# Shaping a minibinder for a Eubacterium rectale protein

A tryptophan projects from a helix at this binding site, near two exposed stretches of β-strand. The target is a domain of unknown function from Eubacterium rectale, of the Lachnospiraceae, and the binder has 65 residues.

Target sequence: MTAKLLEKHITDTIREWQVKIGYEGGTMKLYYPAESLRRSLSLDETEDLDAALAAFCKEVQLRFGTLAISAVKDRYCMEIPEEGCSYIERKIPVPELLQNLLQVITTPGNTMEQVRNCFSSYAEKMHTTVEENASEEHEMGHVFSFSDPSVDEYCYCVEENEFGLTYHRFSREDYEAL

Starting binder: MVPVDYPLDIEKLFEEFDDIFYIIVKKLNKDTYLLIFLAKKNGKIKVYEYIIDKNGKILSKKIRK

The predicted pose of the binder on its target:
Amino acid sequence: MTAKLLEKHITDTIREWQVKIGYEGGTMKLYYPAESLRRSLSLDETEDLDAALAAFCKEVQLRFGTLAISAVKDRYCMEIPEEGCSYIERKIPVPELLQNLLQVITTPGNTMEQVRNCFSSYAEKMHTTVEENASEEHEMGHVFSFSDPSVDEYCYCVEENEFGLTYHRFSREDYEAL
Amino acid sequence: MVPVDYPLDIEKLFEEFDDIFYIIVKKLNKDTYLLIFLAKKNGKIKVYEYIIDKNGKILSKKIRK
């Protein structure tokens, strides 16, 4: 049960990437700082992260296949094999908000106004409100989140720049750790 | 640090920079990608804008003003 949050975040990340960039087969690598993994596994500083990751890999093996974990500088590189990525592509539906946001992001001529409309329309449908804040310290544009995190737990940083609209999705904990 | 979720070979960015706080990725066309990232190098934190191909080859580098 302690592995549920990390599995969810890996699944959500891979599915997001498959929709955003496309998926034509193969493995996927995710690079996590140790502290991000500790948060996702609910581990304090005294607990053995390597042992917890080994247990996690066993727990998800039937769904993701055999994960490979290695070190890259100060991060863990978690490699999800093709069978895990294919499982996610087949079984995990694309969230409605993400579909709508990506359509806005990829349509030439759209601006932050269309992004705001996308979030406010979804918030109305889900009976919550949208929080929008400027991300001046980290130059990430505007940060959108829902007041009710059960509707969507993530923060969405959207920027309007010379390339049009760009975005990045964070878990709220990872965003706060910046 | 923030997780960097990435199907492209970006490991050389971890070698070039002291720290990378986030990477924003946008596909520009079939074979090229825009990376916008906040990173620390030589004690200074700046926003970088790289264009790379699908194999991680850097086609363009720019430091945002």

Every structure and every effect on binding here is a computed judgment, not a measurement. Substitutions are always in the binder, and each variant is compared with the parent sequence, the best design up to that point.

## The N-terminal segment and the binder's sheet

Problem: P3 nestles among target Y32, P33, S36 and D174, L34 touches target F163, and R64 forms a salt bridge with target E159. What does P3→K/L34→F/R64→T do to the predicted strength of the complex?

Solution: It weakens it greatly, leaving no reliable placement for the binder. Three contact sites change together, so none can be singled out.

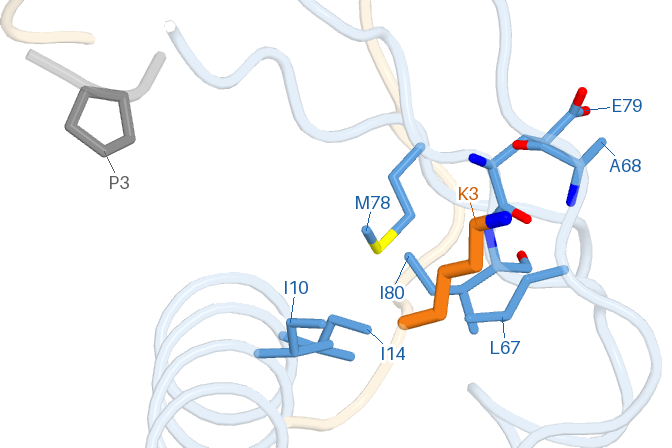
P3→K laid onto the parent's pose, near target I10, I14, L67 and M78, with the old side chain gray, the new one orange and target residues blue. These views use one predicted model apiece and draw its polar contacts as dashes; the description keeps to bonds found in a majority of the models.

Problem: I24 rests against target H168. Might the I24→Y variant be expected to bind more poorly?

Solution: Yes, poorer binding is expected. The tyrosine reaches target T166, Y167 and H168, but the binder moves, and Y22, I23 and K26 each lose a hydrogen bond. The ring is probably too bulky for this spot.

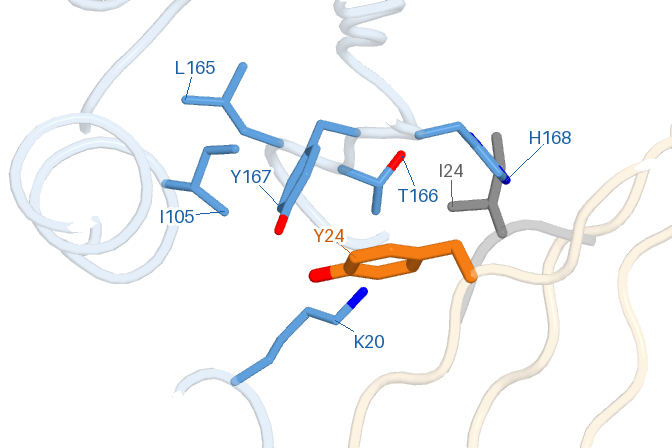
I24→Y with target T166, Y167 and H168.

Problem: V4 pairs its backbone with target Y31, D18 grazes target K73, and V25 lies against target W17. In deciding what to keep, should we expect V4→I/D18→E/V25→Q to bind worse than the parent?

Solution: Yes, far worse, and the modelled docking becomes uncertain. A polar glutamine may suit the tryptophan's face poorly, though its effect is not isolated.

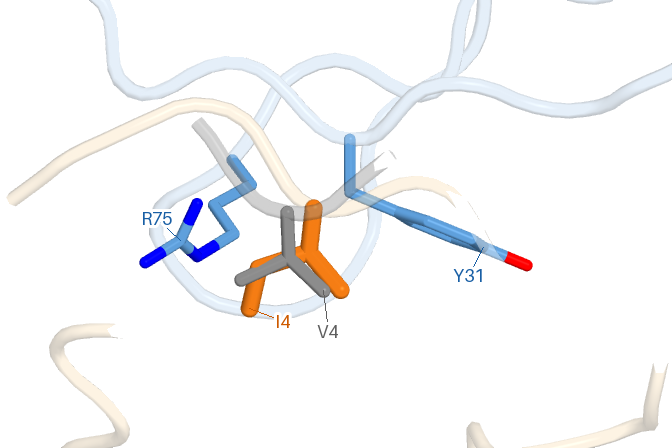
V4→I with target Y31 and R75.

Problem: V2 touches target L178 and bonds through its backbone to target R75, P3 sits by target Y32 and P33, and D5 touches target T13. If the parent acquires V2→I/P3→Y/D5→E, which way would predicted binding move?

Solution: Upward, and this becomes the parent. I2 meets target Y32, while Y3 and E5 pair their backbones with target Y31 and K29. The strand settles into a new register, plausibly helped by replacing proline, which has no backbone NH to donate. The three substitutions share the credit.

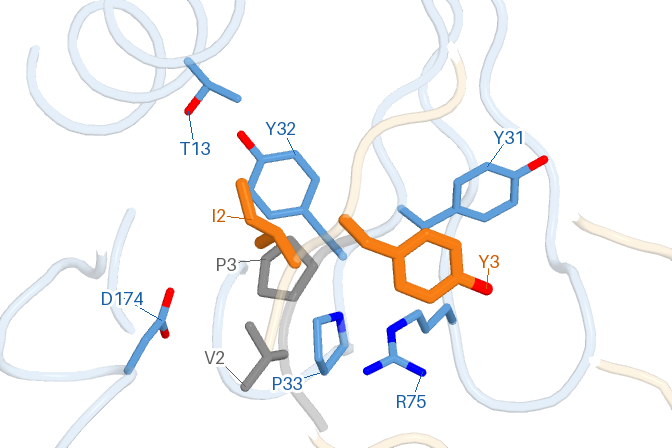
P3→Y and V2→I, with the old binder laid onto the new pose, near target Y31, Y32 and R75.

## Around the second strand

Problem: E11 touches target V72, Y22 contacts target M140 and F170 and hydrogen-bonds to the backbone of target H138 and E139, and K27 bonds to that of target I21. Say what E11→K/Y22→I/K27→R does to the modelled interaction.

Solution: It tightens it, and all three are carried forward. I22 fits against target M140, H168 and L178, and R27 keeps the bond to I21. Compact nonpolar contact may outweigh both the lost tyrosine bonds and the like charges of K11 and target K29.

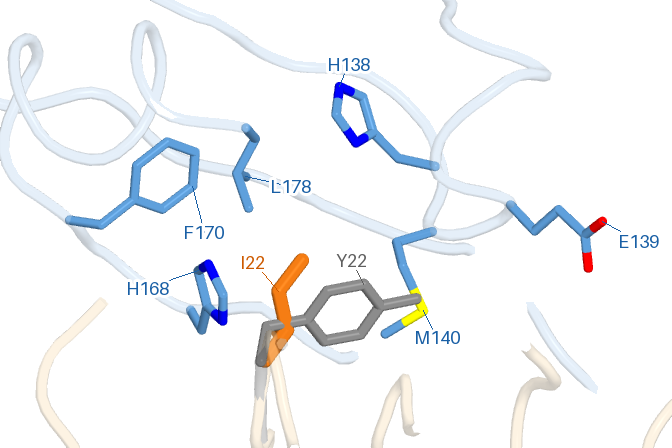
Y22→I with target M140, H168, F170 and L178.

Problem: D19 lies near the similarly charged target D74, and F21 has no lasting target contact. What does D19→R/F21→W do to the predicted strength of the complex?

Solution: It weakens it sharply, and no dependable arrangement emerges. Reversing the charge looks helpful on paper, but both replacements are larger and may be hard to accommodate.

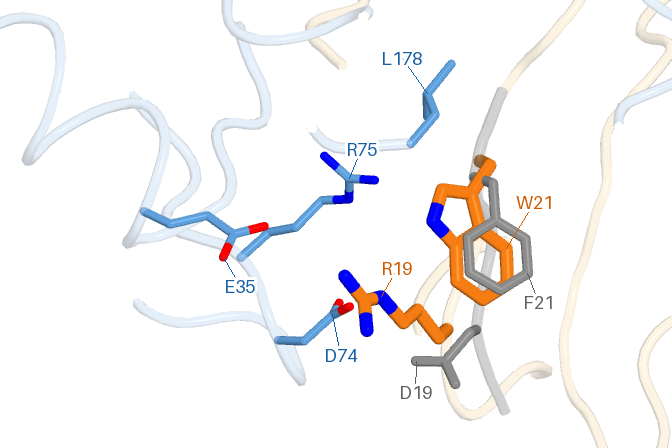
D19→R and F21→W with target E35, D74, R75 and L178.

Problem: I2 touches target H9, T13 and Y32, V4 touches target W17, and R27 bonds to target I21. Might I2→L/V4→L/R27→I be expected to bind more poorly?

Solution: Yes, much poorer binding is expected. The binder is displaced, none of the new residues holds a contact, and M1 loses its bond to target R75. Isoleucine cannot supply arginine's side-chain hydrogen bond, and leucine may fit position 4 badly.

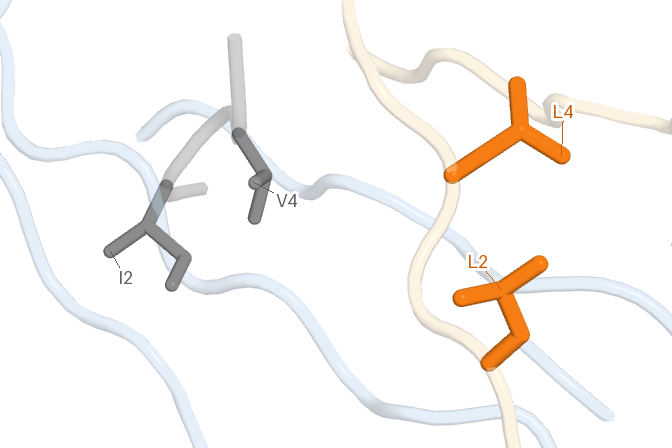
I2→L and V4→L, with the old binder laid onto the new pose and no target residue close enough to draw.

Problem: I24 now lies against target M140 and H168. Before choosing which to keep, should we expect I24→G to bind worse than the parent?

Solution: No, it should bind better, and it becomes the parent. Glycine only brushes target T166, Y167 and H168, yet F21 gains contacts with target F170, D174 and L178. Removing the side chain probably lets the strand settle closer, consistent with the setback from tyrosine here.

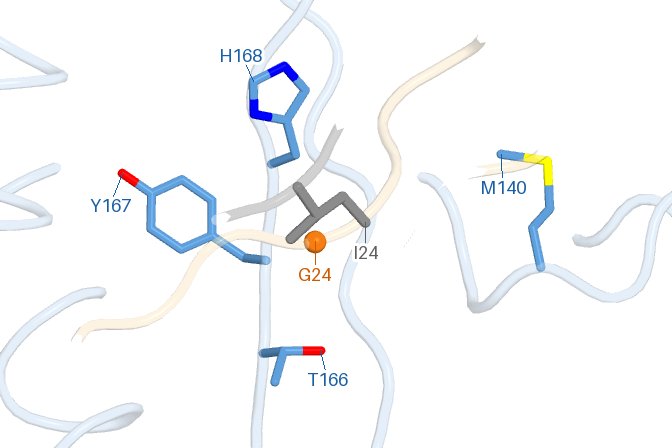
I24→G with target M140, T166, Y167 and H168.

Problem: I22 now leans on target H168. If the parent acquires I22→P, which way would predicted binding move?

Solution: Probably nowhere, and the parent stays. Proline retains the H168 contact, suggesting that a compact nonpolar side chain is enough.

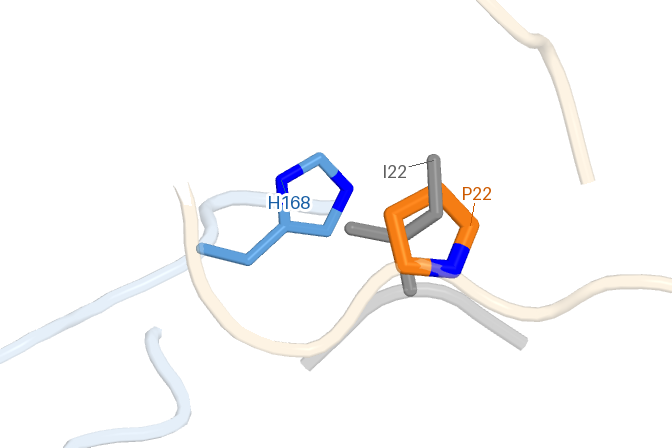
I22→P with target H168.

Problem: P7 skims target I21, and I22 contacts target H168. Say what P7→I/I22→S does to the modelled interaction.

Solution: It loosens it greatly. S22 hydrogen-bonds to target H168, but F21 loses target F170 and D174, and I23 loses target M140. A polar group may serve this patch poorly, or the loop may need the rigidity of P7.

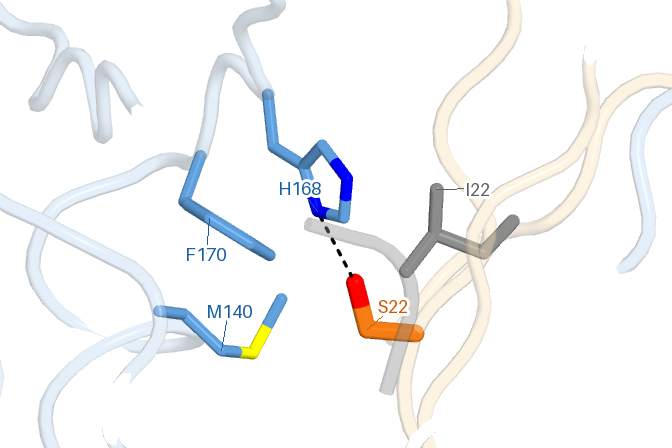
I22→S with target M140, H168 and F170.

Problem: F21 sits among target F170, D174, Y175 and L178, while K26 touches target T166 and bonds to the backbone of target F163 and L165. What does F21→V/K26→R do to the predicted strength of the complex?

Solution: Nothing notable, so the parent stays. Valine keeps F170 and L178, and arginine reproduces the lysine's contacts. Position 21 apparently does not require a ring.

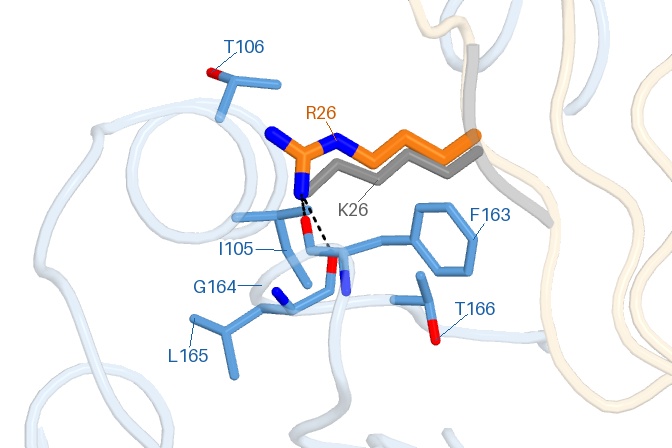
K26→R with target F163, L165 and T166.

## The strand pairing and the far edge of the site

Problem: Y3 pairs with target Y31 and touches target R75, and I36 touches target T166. Y6 contacts target W17, Y23 and M28 and bonds to the backbone of target E24 and G25. Might Y3→D/Y6→A/I36→V be expected to bind more poorly?

Solution: Yes, poorer binding is expected. D3 loses the pairing and lands beside the acidic target D174, A6 keeps only target W17, and V36 just grazes target E159. The loss of two well-seated rings is a likely cause.

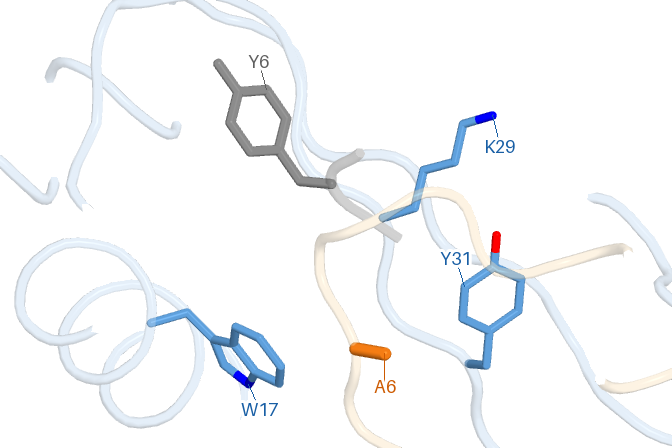
Y6→A, with the old binder laid onto the new pose, near target W17, K29 and Y31.

Problem: K26 touches target T166 and hydrogen-bonds to target F163 and L165. When sorting designs to keep, should we expect K26→L to bind worse than the parent?

Solution: No, about the same, and the parent stays. Leucine gives up both bonds but still touches T166. Those bonds may add little, perhaps because water satisfies the same groups.

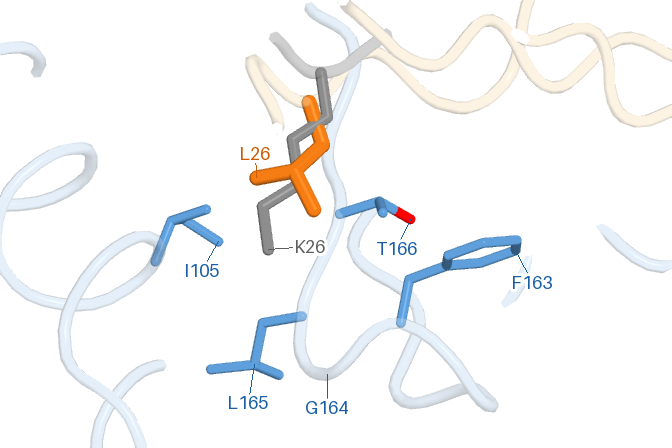
K26→L with target F163, L165 and T166.

Problem: E5 pairs with target K29, forms a salt bridge to it and bonds to target Y31. K26 bonds to target F163 and L165, and R64 bridges to target E159. If the parent acquires E5→S/K26→L/R64→Y, which way would predicted binding move?

Solution: Steeply downward, with no trustworthy docking. Since K26→L alone is tolerated, suspicion falls on the other two substitutions, each of which removes a salt bridge.

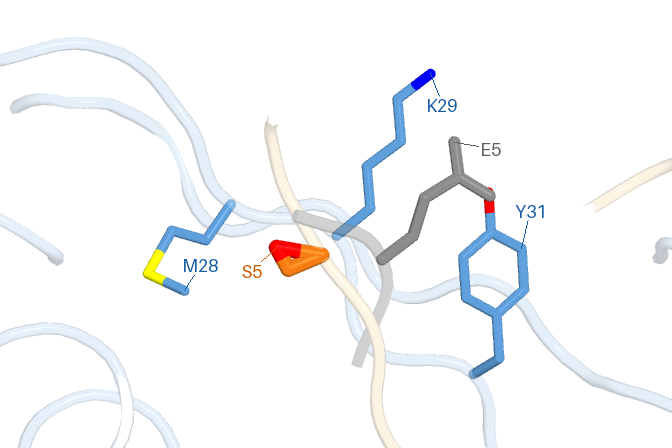
E5→S with target M28, K29 and Y31.

Problem: F21 occupies the patch around target F170, L38 touches target H138 and L178, and E49 sits near the acidic target E162. Say what F21→M/L38→F/E49→L does to the modelled interaction.

Solution: It loosens it. M21 keeps target F170 and L178, F38 trades target L178 for M140, and L49 reaches target F163. V25, however, loses target K20 and H168, so a poorer fit along the second strand may outweigh the relief of charge repulsion.

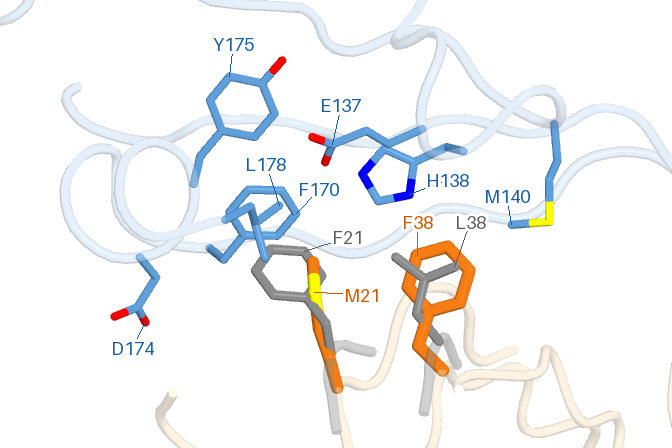
F21→M and L38→F with target H138, M140, F170 and L178.

## Within the binder and along its contact face

Problem: Neither A39 nor I52 has a persistent target contact. What does A39→G/I52→F do to the predicted strength of the complex?

Solution: It strengthens it, giving a new parent. Both positions remain clear of the target, and E49 gains a contact with target F163. The contacts do not really explain the gain, which may arise within the binder's own fold.

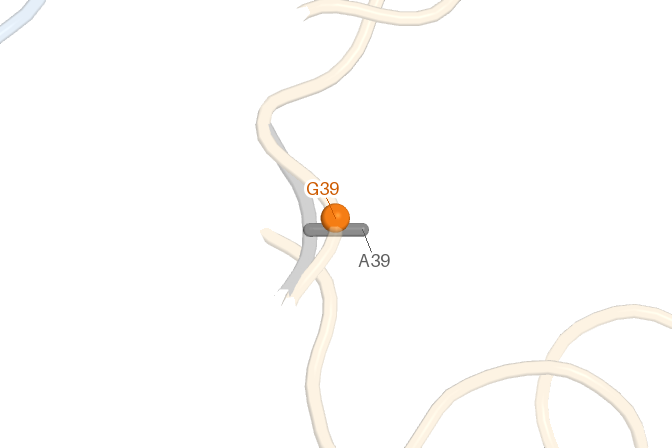
A39→G, with no target residue close enough to draw.

Problem: I2 touches target H9 and Y32, and I23 touches target M140 and C157. Might I2→L/I23→V be expected to bind more poorly?

Solution: No, binding should be similar, and the parent stays. L2 lies against target T13, L30, Y31 and Y32, and V23 keeps both of its partners. This hints that the earlier loss with I2→L came from the accompanying substitutions, although the parent has since changed.

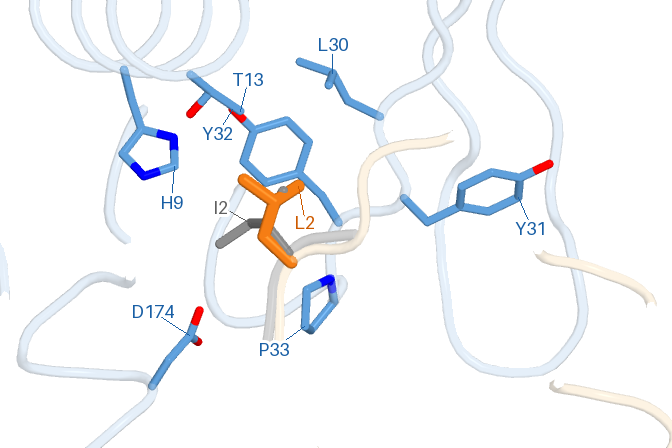
I2→L with target H9, T13, L30 and Y32.

## What this target wants

The best design carries V2→I/P3→Y/D5→E/E11→K/Y22→I/I24→G/K27→R/A39→G/I52→F. Its interface is confidently modelled, and it is predicted to bind far better than the start.

Final binder: MIYVEYPLDIKKLFEEFDDIFIIGVKRLNKDTYLLIFLGKKNGKIKVYEYIFDKNGKILSKKIRK

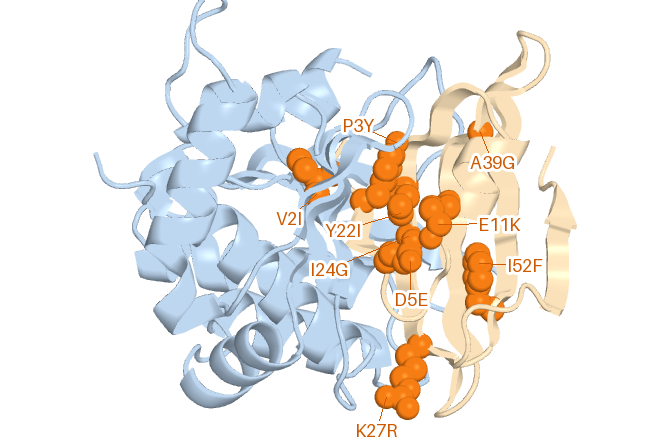
The whole final complex, with the target pale blue, the binder pale orange and side chains that differ from the start as orange spheres.

The predictions favor a binder that pairs with both target strands. In the first pairing, binder Y3 and E5 run along target Y31 and K29, with E5 adding a salt bridge. Position 2 takes isoleucine or leucine, while V4, Y6 and V25 gather around target W17.

In the second, binder V25 pairs with target Y167, and glycine is favored next door at position 24, the clearest single-substitution gain. Nonpolar side chains suit binder positions 21 to 23, facing target F170, H168 and M140. Position 26 accepts lysine, arginine or leucine. At the rim, binder R27 reaches target I21 and E24, and R64 reaches target E139 and E159. Away from the interface, G39 and F52 are favored as a pair.

The clearest thing to avoid is a bulky ring at position 24. On weaker evidence from combined substitutions, the predictions also disfavor a charge at position 3, polar residues at 22 or 25, larger side chains at 4 or 21, and giving up the ring of Y6 or the salt bridges of E5 and R64.